The binder covered a largely helical face of nucleoside 2-deoxyribosyltransferase from Streptosporangiaceae, where hydrophobic side chains and small glycines lie among charged residues. It was a 72-residue minibinder that met this surface mainly with its second and third helices.

Target sequence: MMTIRVYLAGPFTAVAASASGTIDVHSPWRHVLEDTERALVDRGWQVFLPHRDVSDWGLREAPPEQIATECLEAVLRSDCVVAVLGESFGTHVEVGTAIGRNIPIIVIDATEEASSFFGKAVTASRLVTAIRLDNLCELPAAVASERFDQAVHRAGVLPHRSSGSRGGRPAAGDDMAASLTSS

Starting binder sequence: HFEEILKNMGEKDRKDFKLFLSYAKIFVKILKESDDDGDNNIISLLFAVEAESIFFKKLYKKYLKKKKKKKH

Computed backbone of the complex, before any changes:
């Protein structure tokens, strides 16, 4: 079974943590991210969600350098990034990191400005495919949609980058690594 | 001015600034180790520049709000 590893990036930490430094379990944006992860898992993808996996929704206290290292290393391990754009410096650096390492990005633009800097800059790279939403609450449905299937194909997202499988092209073998690892 | 903006940072903003600097440091290291073409590196750098702009614009807006409240 070939598994896509996705880094789910978003401005969620800035919005959800603004009041107390922790993310309320009842926050509607936390529920959107959890539902989005569930939708991606239903596609058979492995999801790294930094708000949970690094920050434990704000409950984990770690040095800033450790947080940044864990997040950016997780981007580097990913087969693609799904990035919810907004006023988040972390998400912008994570997208830039993915571009610099040839990792495909699907950008979710739910901002009020359809012609933002990111909308324009992202269309300049073949690694980046954009999906426009009117409201961030639409995100779980969007990643379950045929529109998302098309974005995945256009971005060139490839399943599995595991070093534990027979990666690369066999030199003289009858087998293709992708054929053997796919189900 | 820039120095006044930095002086008016709260504890949360200072943590965010340290996080931004940590992201930037690691980002530069990652790009220096890239074997990729210059075009992707340029686009990658544009995202880092925008990240910097986002952070400081937010701080500047907070500084202006604080300054207007003091005059009121």
């Amino acid at each position: 079974m070939m598994t896509i590893r996705v880094y789910l990036a978003g401005p969620f930490t800035a919005v959800a943590a603004s009041a107390s430094g922790t993310i309320d379990v009842h926050s509607p944006w936390r529920h959107v991210l959890e539902d989005t992860e569930r939708a991606l898992v239903d596609r058979g993808w492995q999801v790294f969600l930094p708000h949970r996996d690094v920050s434990d929704w704000g409950l984990r206290e770690a040095p800033p350098e450790q947080i940044a290292t864990e997040c950016l290393e997780a981007v580097l391990r990913s087969d693609c990034v799904v990035a919810v754009l907004g006023e988040s410096f972390g998400t912008h650096v994570e997208v830039g990191t993915a571009i610099g390492r040839n990792i495909p990005i699907i950008v979710i633009d739910a901002t009020e400005e359809a012609s933002s800097f990111f909308g324009k800059a992202v269309t300049a790279s073949r690694l980046v495919t954009a999906i426009r939403l009117d409201n961030l609450c639409e995100l779980p449905a969007a990643v379950a949609s045929e529109r998302f299937d098309q974005a995945v194909h256009r971005a060139g997202v490839l399943p599995h980058r595991s070093s534990g499988s027979r990666g690369g092209r066999p030199a003289a073998g009858d087998d293709m690594a992708a054929s053997l690892t796919s189900s | 001015h820039f120095e006044e903006i930095l002086k008016n940072m709260g504890e949360k903003d200072r943590k965010d600034f340290k996080l931004f600097l940590s992201y930037a440091k690691i980002f530069v290291k990652i790009l220096k180790e890239s074997d990729d073409d210059g075009d992707n590196n340029i686009i990658s750098l544009l995202f880092a520049v925008e990240a910097e702009s986002i952070f400081f614009k937010k701080l500047y807006k907070k500084y202006l709000k604080k300054k207007k409240k003091k005059k009121h």

Every structure and outcome here was computed, and none was measured in an assay. Each variant was made from the best design so far, called the template, and compared with it.

## Variant 1: positions 23, 36, 44 and 48

Together, Y23M, D36A, S44A and A48V were computed to be favorable. In the binder's second helix, Met23 kept the packing that tyrosine had made with the target's Ala68, Leu72, Gly90, Val93 and Glu94, but lacked its hydrogen bond to Glu94. Ala36, in the loop, gave up a hydrogen bond to Asn102. In the third helix, Ala44 traded a hydrogen bond to the Gly96 backbone for added packing on Ile99, and Val48 reached Val93, where alanine had made no steady contact.

Better nonpolar packing may have outweighed the lost hydrogen bonds, though no single replacement could be credited. This variant became the template.

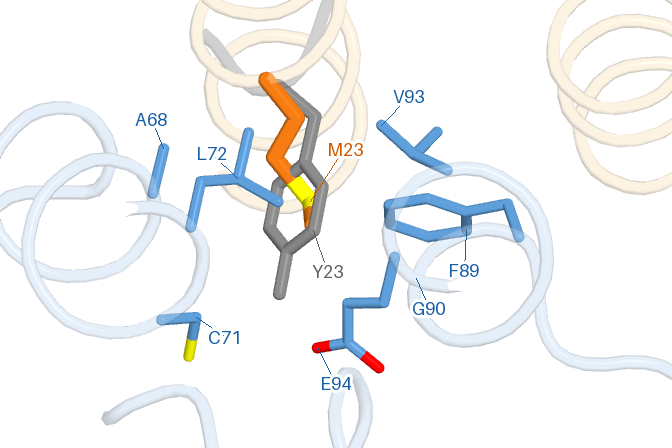
Y23M, with the old side chain in gray, the new one in orange and target residues, including Ala68, Leu72, Val93 and Glu94, in blue. Each close-up shows one of several predicted models, with close polar atoms joined by dashes; some don't hold up in repeat predictions, and the text doesn't count them.

## Variant 2: positions 12, 26, 46 and 47

The combination of K12A, I26A, L46Q and F47M was computed to be strongly unfavorable. The binder's Phe47 had filled a hydrophobic pocket formed by the target's His92, Val95, Gly96, Ile99, Phe117, Phe118 and Ala121. Methionine reached Val122 but lost Ile99, Phe117 and Ala121. Ala26 only grazed Leu72, Gln46 loosened from Phe117, and Ala12 lost contact with Ser20. Thinner packing across both helices probably explained the result.

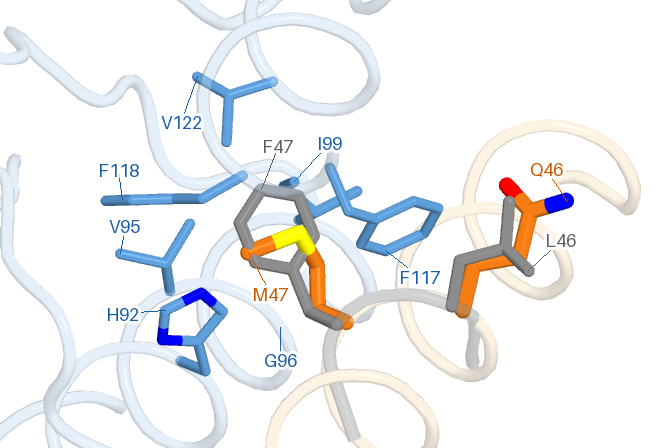
F47M and L46Q beside the target's His92, Ile99, Phe117 and Phe118.

## Variant 3: positions 19, 20, 27 and 47

L19F, F20L, F27I and F47L were computed to be unfavorable by a wide margin. No reliable pose emerged, so the new contacts were unknown. In the template, the binder's Leu19 had nestled among target residues including Pro64, Ile67 and Phe89, Phe20 had touched Phe89 and Val93, and Phe27 had covered Gly96 and Thr97. With the Phe47 pocket also affected, shape may have mattered, since all four positions stayed hydrophobic.

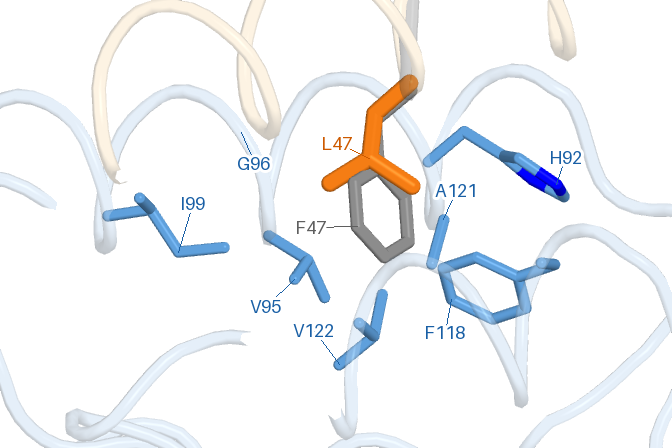
F47L among the target's His92, Val95, Ile99 and Phe118.

## Variant 4: positions 44, 47, 54 and 55

A44Q, F47Y, I54Q and F55L, all in the third helix, were computed to be highly unfavorable, and the binder could not be placed with confidence. Its Ala44 had sat close against the target's Gly96 and Ile99, perhaps leaving little room for glutamine, while tyrosine would bring a hydroxyl into the mostly nonpolar pocket. The other replacements altered Ile54, which had rested on Glu87, Ser88 and His92, and Phe55, which had touched Phe89.

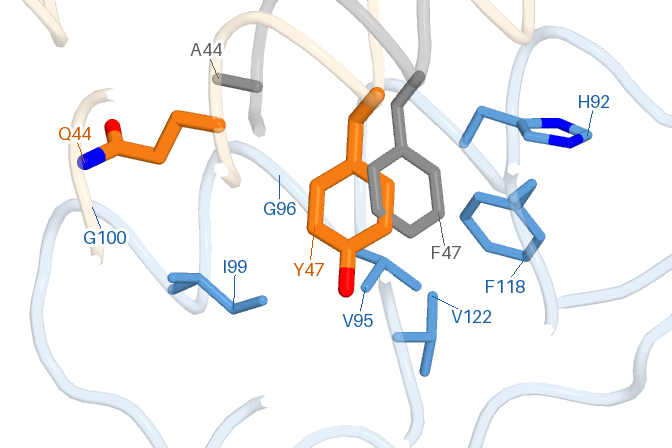
F47Y and A44Q near the target's Val95, Gly96, Ile99 and Phe118.

## Variant 5: positions 18, 20, 31 and 47

With K18R, F20Q, L31H and F47V, the computed effect was strongly unfavorable. The binder's short Val47 retained only the target's His92 and Phe118, a likely source of the loss. Gln20 left Val93, although it kept Phe89 and gained a hydrogen bond to the Gly90 backbone. Arg18 made weaker contact with Pro64 than lysine had, and His31 lost a marginal contact with Gly100.

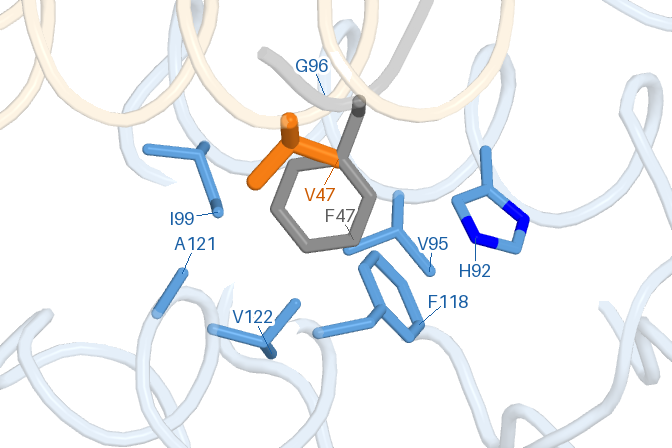
F47V with the target's His92, Val95, Ile99 and Phe118.

## Variant 6: positions 22 and 50

The pair S22E and E50I was computed to be unfavorable. The binder's Ser22 had packed on the target's Glu65. Glutamate added contact with Pro64 but put two negative charges close together, which may have caused repulsion. Ile50 kept His92 and exchanged Phe117 for Phe118, and the binder's Leu46 and Phe47 also lost Phe117. Either effect could have been responsible.

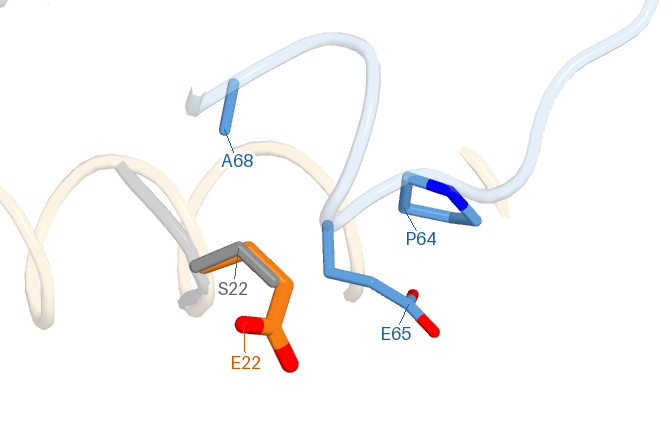
S22E next to the target's Pro64, Glu65 and Ala68.

## Variant 7: positions 27, 31, 44 and 47

F27Y, L31V, A44Q and F47M were computed to be markedly unfavorable as a set. Without a dependable pose, only the former contacts offered clues. The binder's Phe27, Ala44 and Phe47 had all met the target's Gly96, and Leu31 had brushed Gly100. Glycine exposes a flat patch of helix that allows close approach, and changing several residues around it may have spoiled that fit.

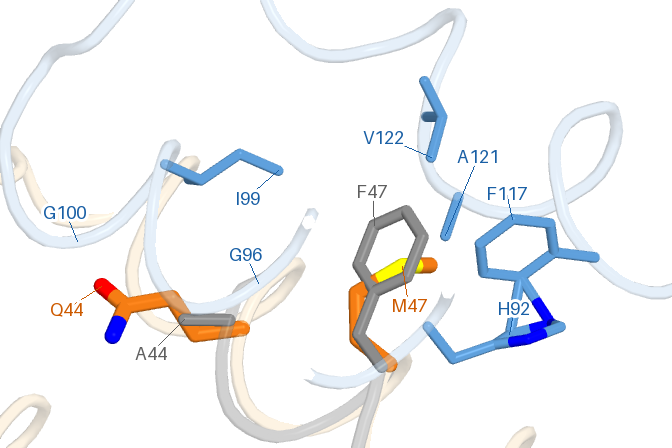
F47M and A44Q around the target's His92, Gly96, Ile99 and Phe117.

## Variant 8: positions 15, 22, 44 and 50

A large unfavorable effect was computed for K15L, S22Y, A44Q and E50W, with no trustworthy pose. The binder's Lys15 had hardly touched the target, but the other three replacements added bulk where packing already existed: Ser22 on the target's Glu65, Ala44 on Gly96 and Ile99, and Glu50 on His92 and Phe117. Crowding was a plausible cause.

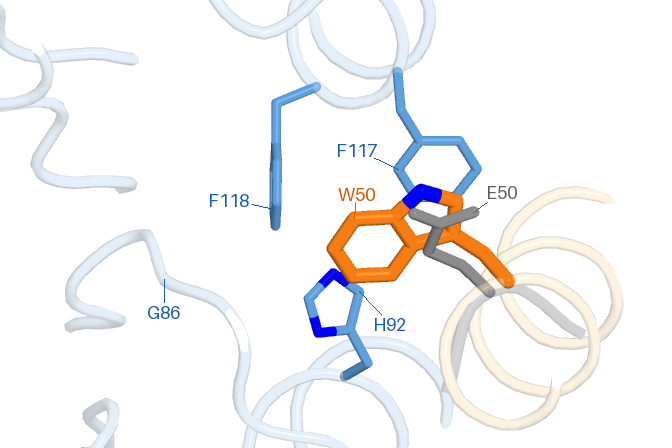
E50W, laid onto the template's pose, beside the target's His92, Phe117 and Phe118.

## Variant 9: positions 22 and 44

S22W with A44G was computed to be strongly unfavorable. The binder's Trp22 kept the target's Glu65 and added Pro64, whereas Gly44 almost lost touch with Gly96 and Ile99. Glycine removes alanine's methyl group and tends to destabilize helices, so position 44 may need a side chain, albeit a small one. The tryptophan could also have contributed, and the modest contact changes did not fully explain so large a drop.

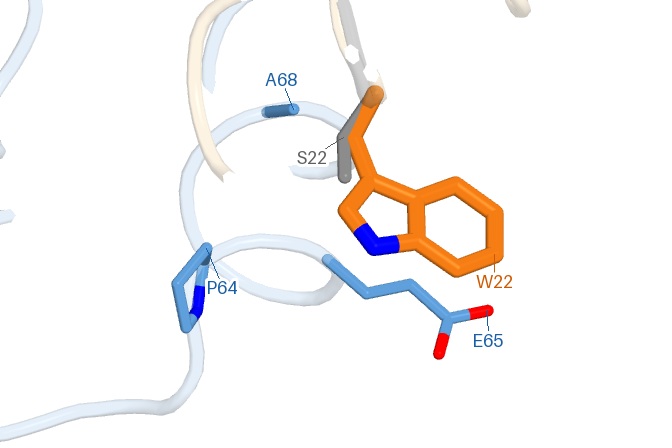
S22W against the target's Pro64, Glu65 and Ala68.

## Variant 10: positions 12, 15, 51 and 54

K12Y, K15N, A51R and I54K were together computed to be very unfavorable, and the pose was uncertain. The binder's two lysines had made only peripheral contacts, near the target's Ser20 and Pro64. Ala51 had packed on Phe89, and Ile54 on Glu87, Ser88 and His92. Long, charged side chains at these two packed positions seemed the likelier problem, since burying a charge is costly.

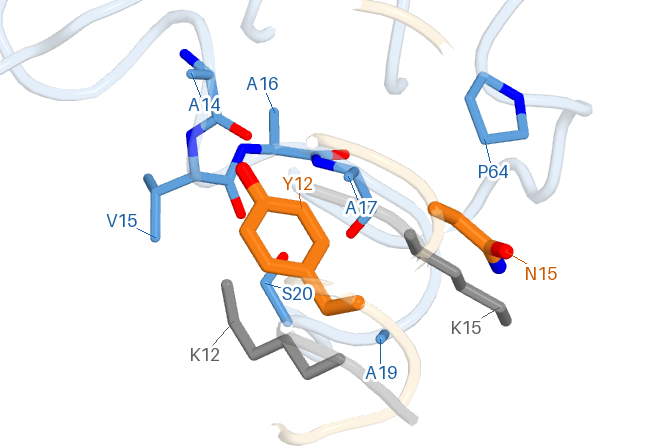
K12Y and K15N, laid onto the template's pose, near the target's Ala19, Ser20 and Pro64.

## Variant 11: positions 19 and 47

For L19A and F47P, the computed outcome was heavily unfavorable. The binder's Ala19 only skimmed the target's Pro64 and Phe89, losing leucine's contacts with Ala14, Ile67 and Ala68. Pro47 touched His92, Phe118 and Val122 but left much of the pocket empty. Proline also interrupts helical hydrogen bonding, which might explain why the neighboring Asn40, Ile43 and Leu46 each lost a target contact.

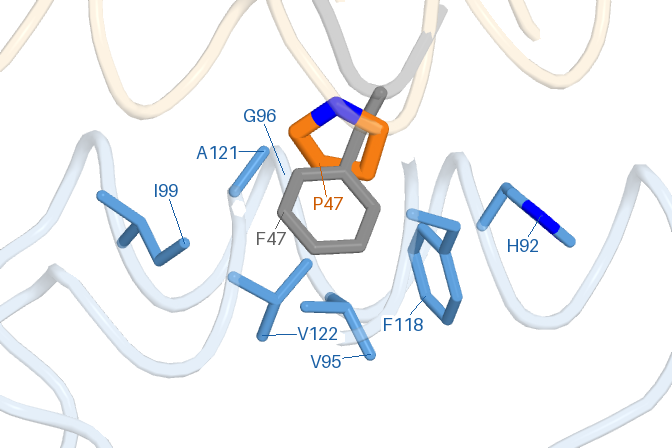
F47P facing the target's His92, Phe118 and Val122.

## Variant 12: positions 33 and 36

E33T and A36K were computed to be about neutral. The binder's Glu33 had no steady contact in this template, and threonine formed a hydrogen bond to the target's Arg101. Lys36 lost alanine's faint contacts, while hydrogen bonds from the binder's Ser34 to the Gly100 backbone and from Asn40 to Ser125 disappeared. This edge appeared tolerant, or the gains and losses canceled. The template stayed as it was.

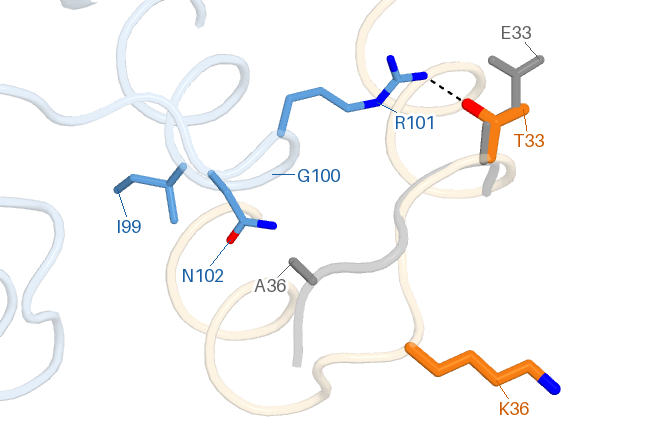
E33T and A36K near the target's Gly100, Arg101 and Asn102.

## Variant 13: positions 26 and 46

The replacements I26A and L46I were computed to be strongly unfavorable. The binder's Ile26 had spanned the target's Ala68, Thr69 and Leu72, but alanine scarcely reached even Leu72. Ile46, which branches closer to the backbone than leucine, lost Phe117. Both gaps echoed variant 2, so their separate costs remained unknown.

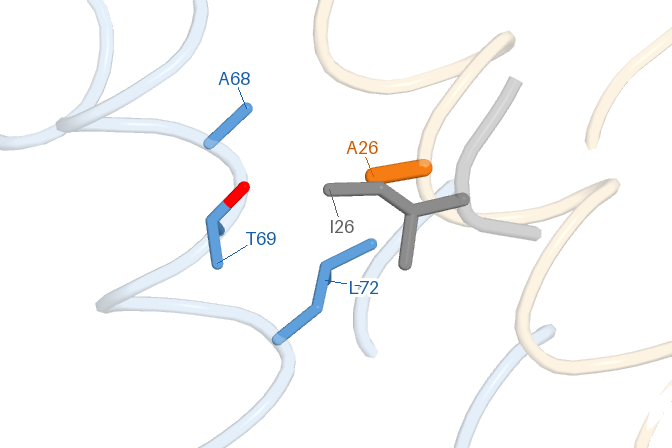
I26A opposite the target's Ala68, Thr69 and Leu72.

## Variant 14: positions 20 and 46

F20L paired with L46E was computed to be favorable. The binder's Leu20 kept the target's Phe89 and gave up Val93. Glu46 preserved leucine's packing on Phe117 and added a salt bridge with Lys120. Glutamate can lay its methylene groups against a ring while presenting its charge to a neighbor, whereas glutamine and isoleucine here had made no salt bridge and lost packing. That dual role may explain the gain, although L46E was never tried alone. Both replacements entered the template.

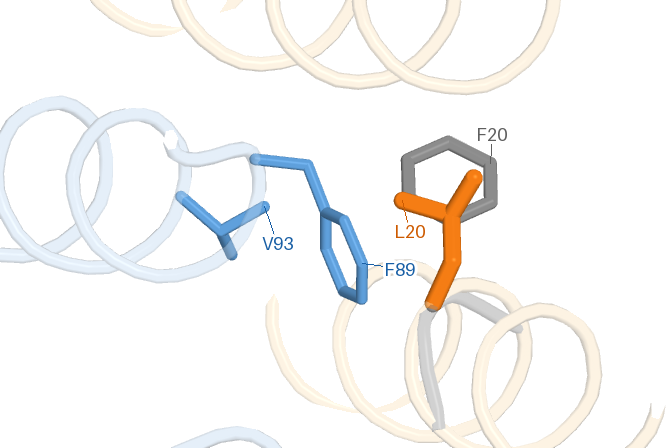
F20L beside the target's Phe89 and Val93.

## Variant 15: positions 33, 44, 47 and 50

E33L, A44L, F47Y and E50Q were computed to be sharply unfavorable, and yielded no credible pose. In the new template the binder's Glu33 had formed a salt bridge with the target's Arg101, which leucine could not make, and Glu50 had packed on His92 and Phe117. As in variant 4, a larger residue at 44 accompanied tyrosine at 47, possibly overcrowding the surface around Gly96.

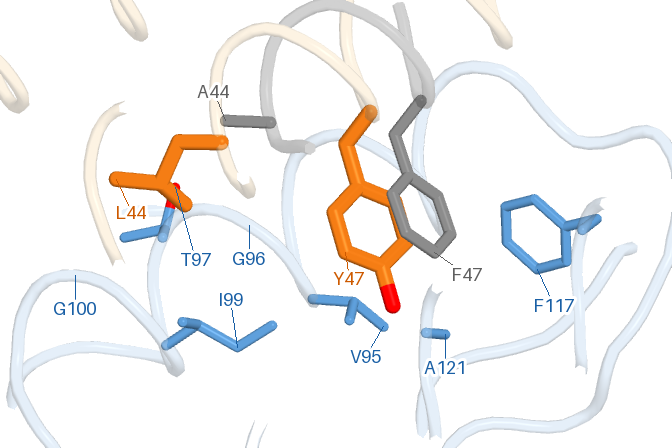
F47Y and A44L near the target's Val95, Gly96, Ile99 and Phe117.

## The resulting design

The best design was variant 14, carrying F20L, Y23M, D36A, S44A, L46E and A48V. It was computed to be far more favorable than the starting binder, with a confidently predicted interface.

Final binder sequence: HFEEILKNMGEKDRKDFKLLLSMAKIFVKILKESDADGDNNIIALEFVVEAESIFFKKLYKKYLKKKKKKKH

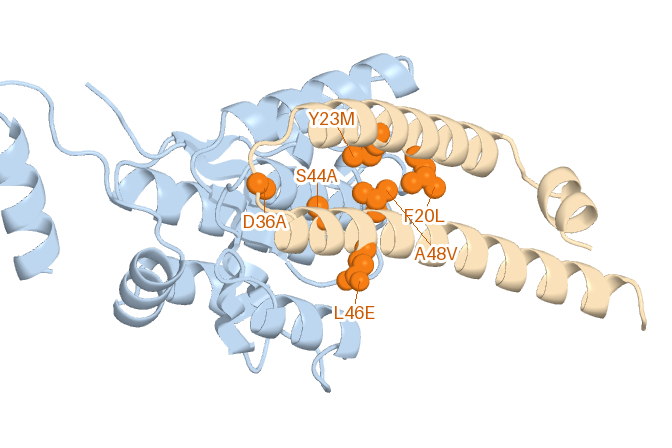
The final complex, with the target in pale blue, the binder in pale orange and side chains that differ from the start as orange spheres.

## What this target wants

The predictions favored a closely fitted hydrophobic center, though replacements came in groups and individual roles remain inferences. On the binder's third helix, that meant phenylalanine at 47 in the pocket between the target's His92, Ile99 and Phe118, alanine at 44 against Gly96, and valine at 48 on Val93. On the second helix, it meant substantial nonpolar side chains at 19, 23, 26 and 27, covering the surface from Pro64 to Leu72 and from Phe89 to Thr97. Charge was favored at the rim, with glutamate at 46 beside the target's Lys120, while positions 33 and 36 appeared more forgiving.

The predictions disfavored every variant that replaced the binder's Phe47, shortened Leu19 or Ile26, or put glycine or a large residue at 44. They also argued against bulk or negative charge at 22, facing the target's Glu65, and against long cationic side chains at 51 and 54.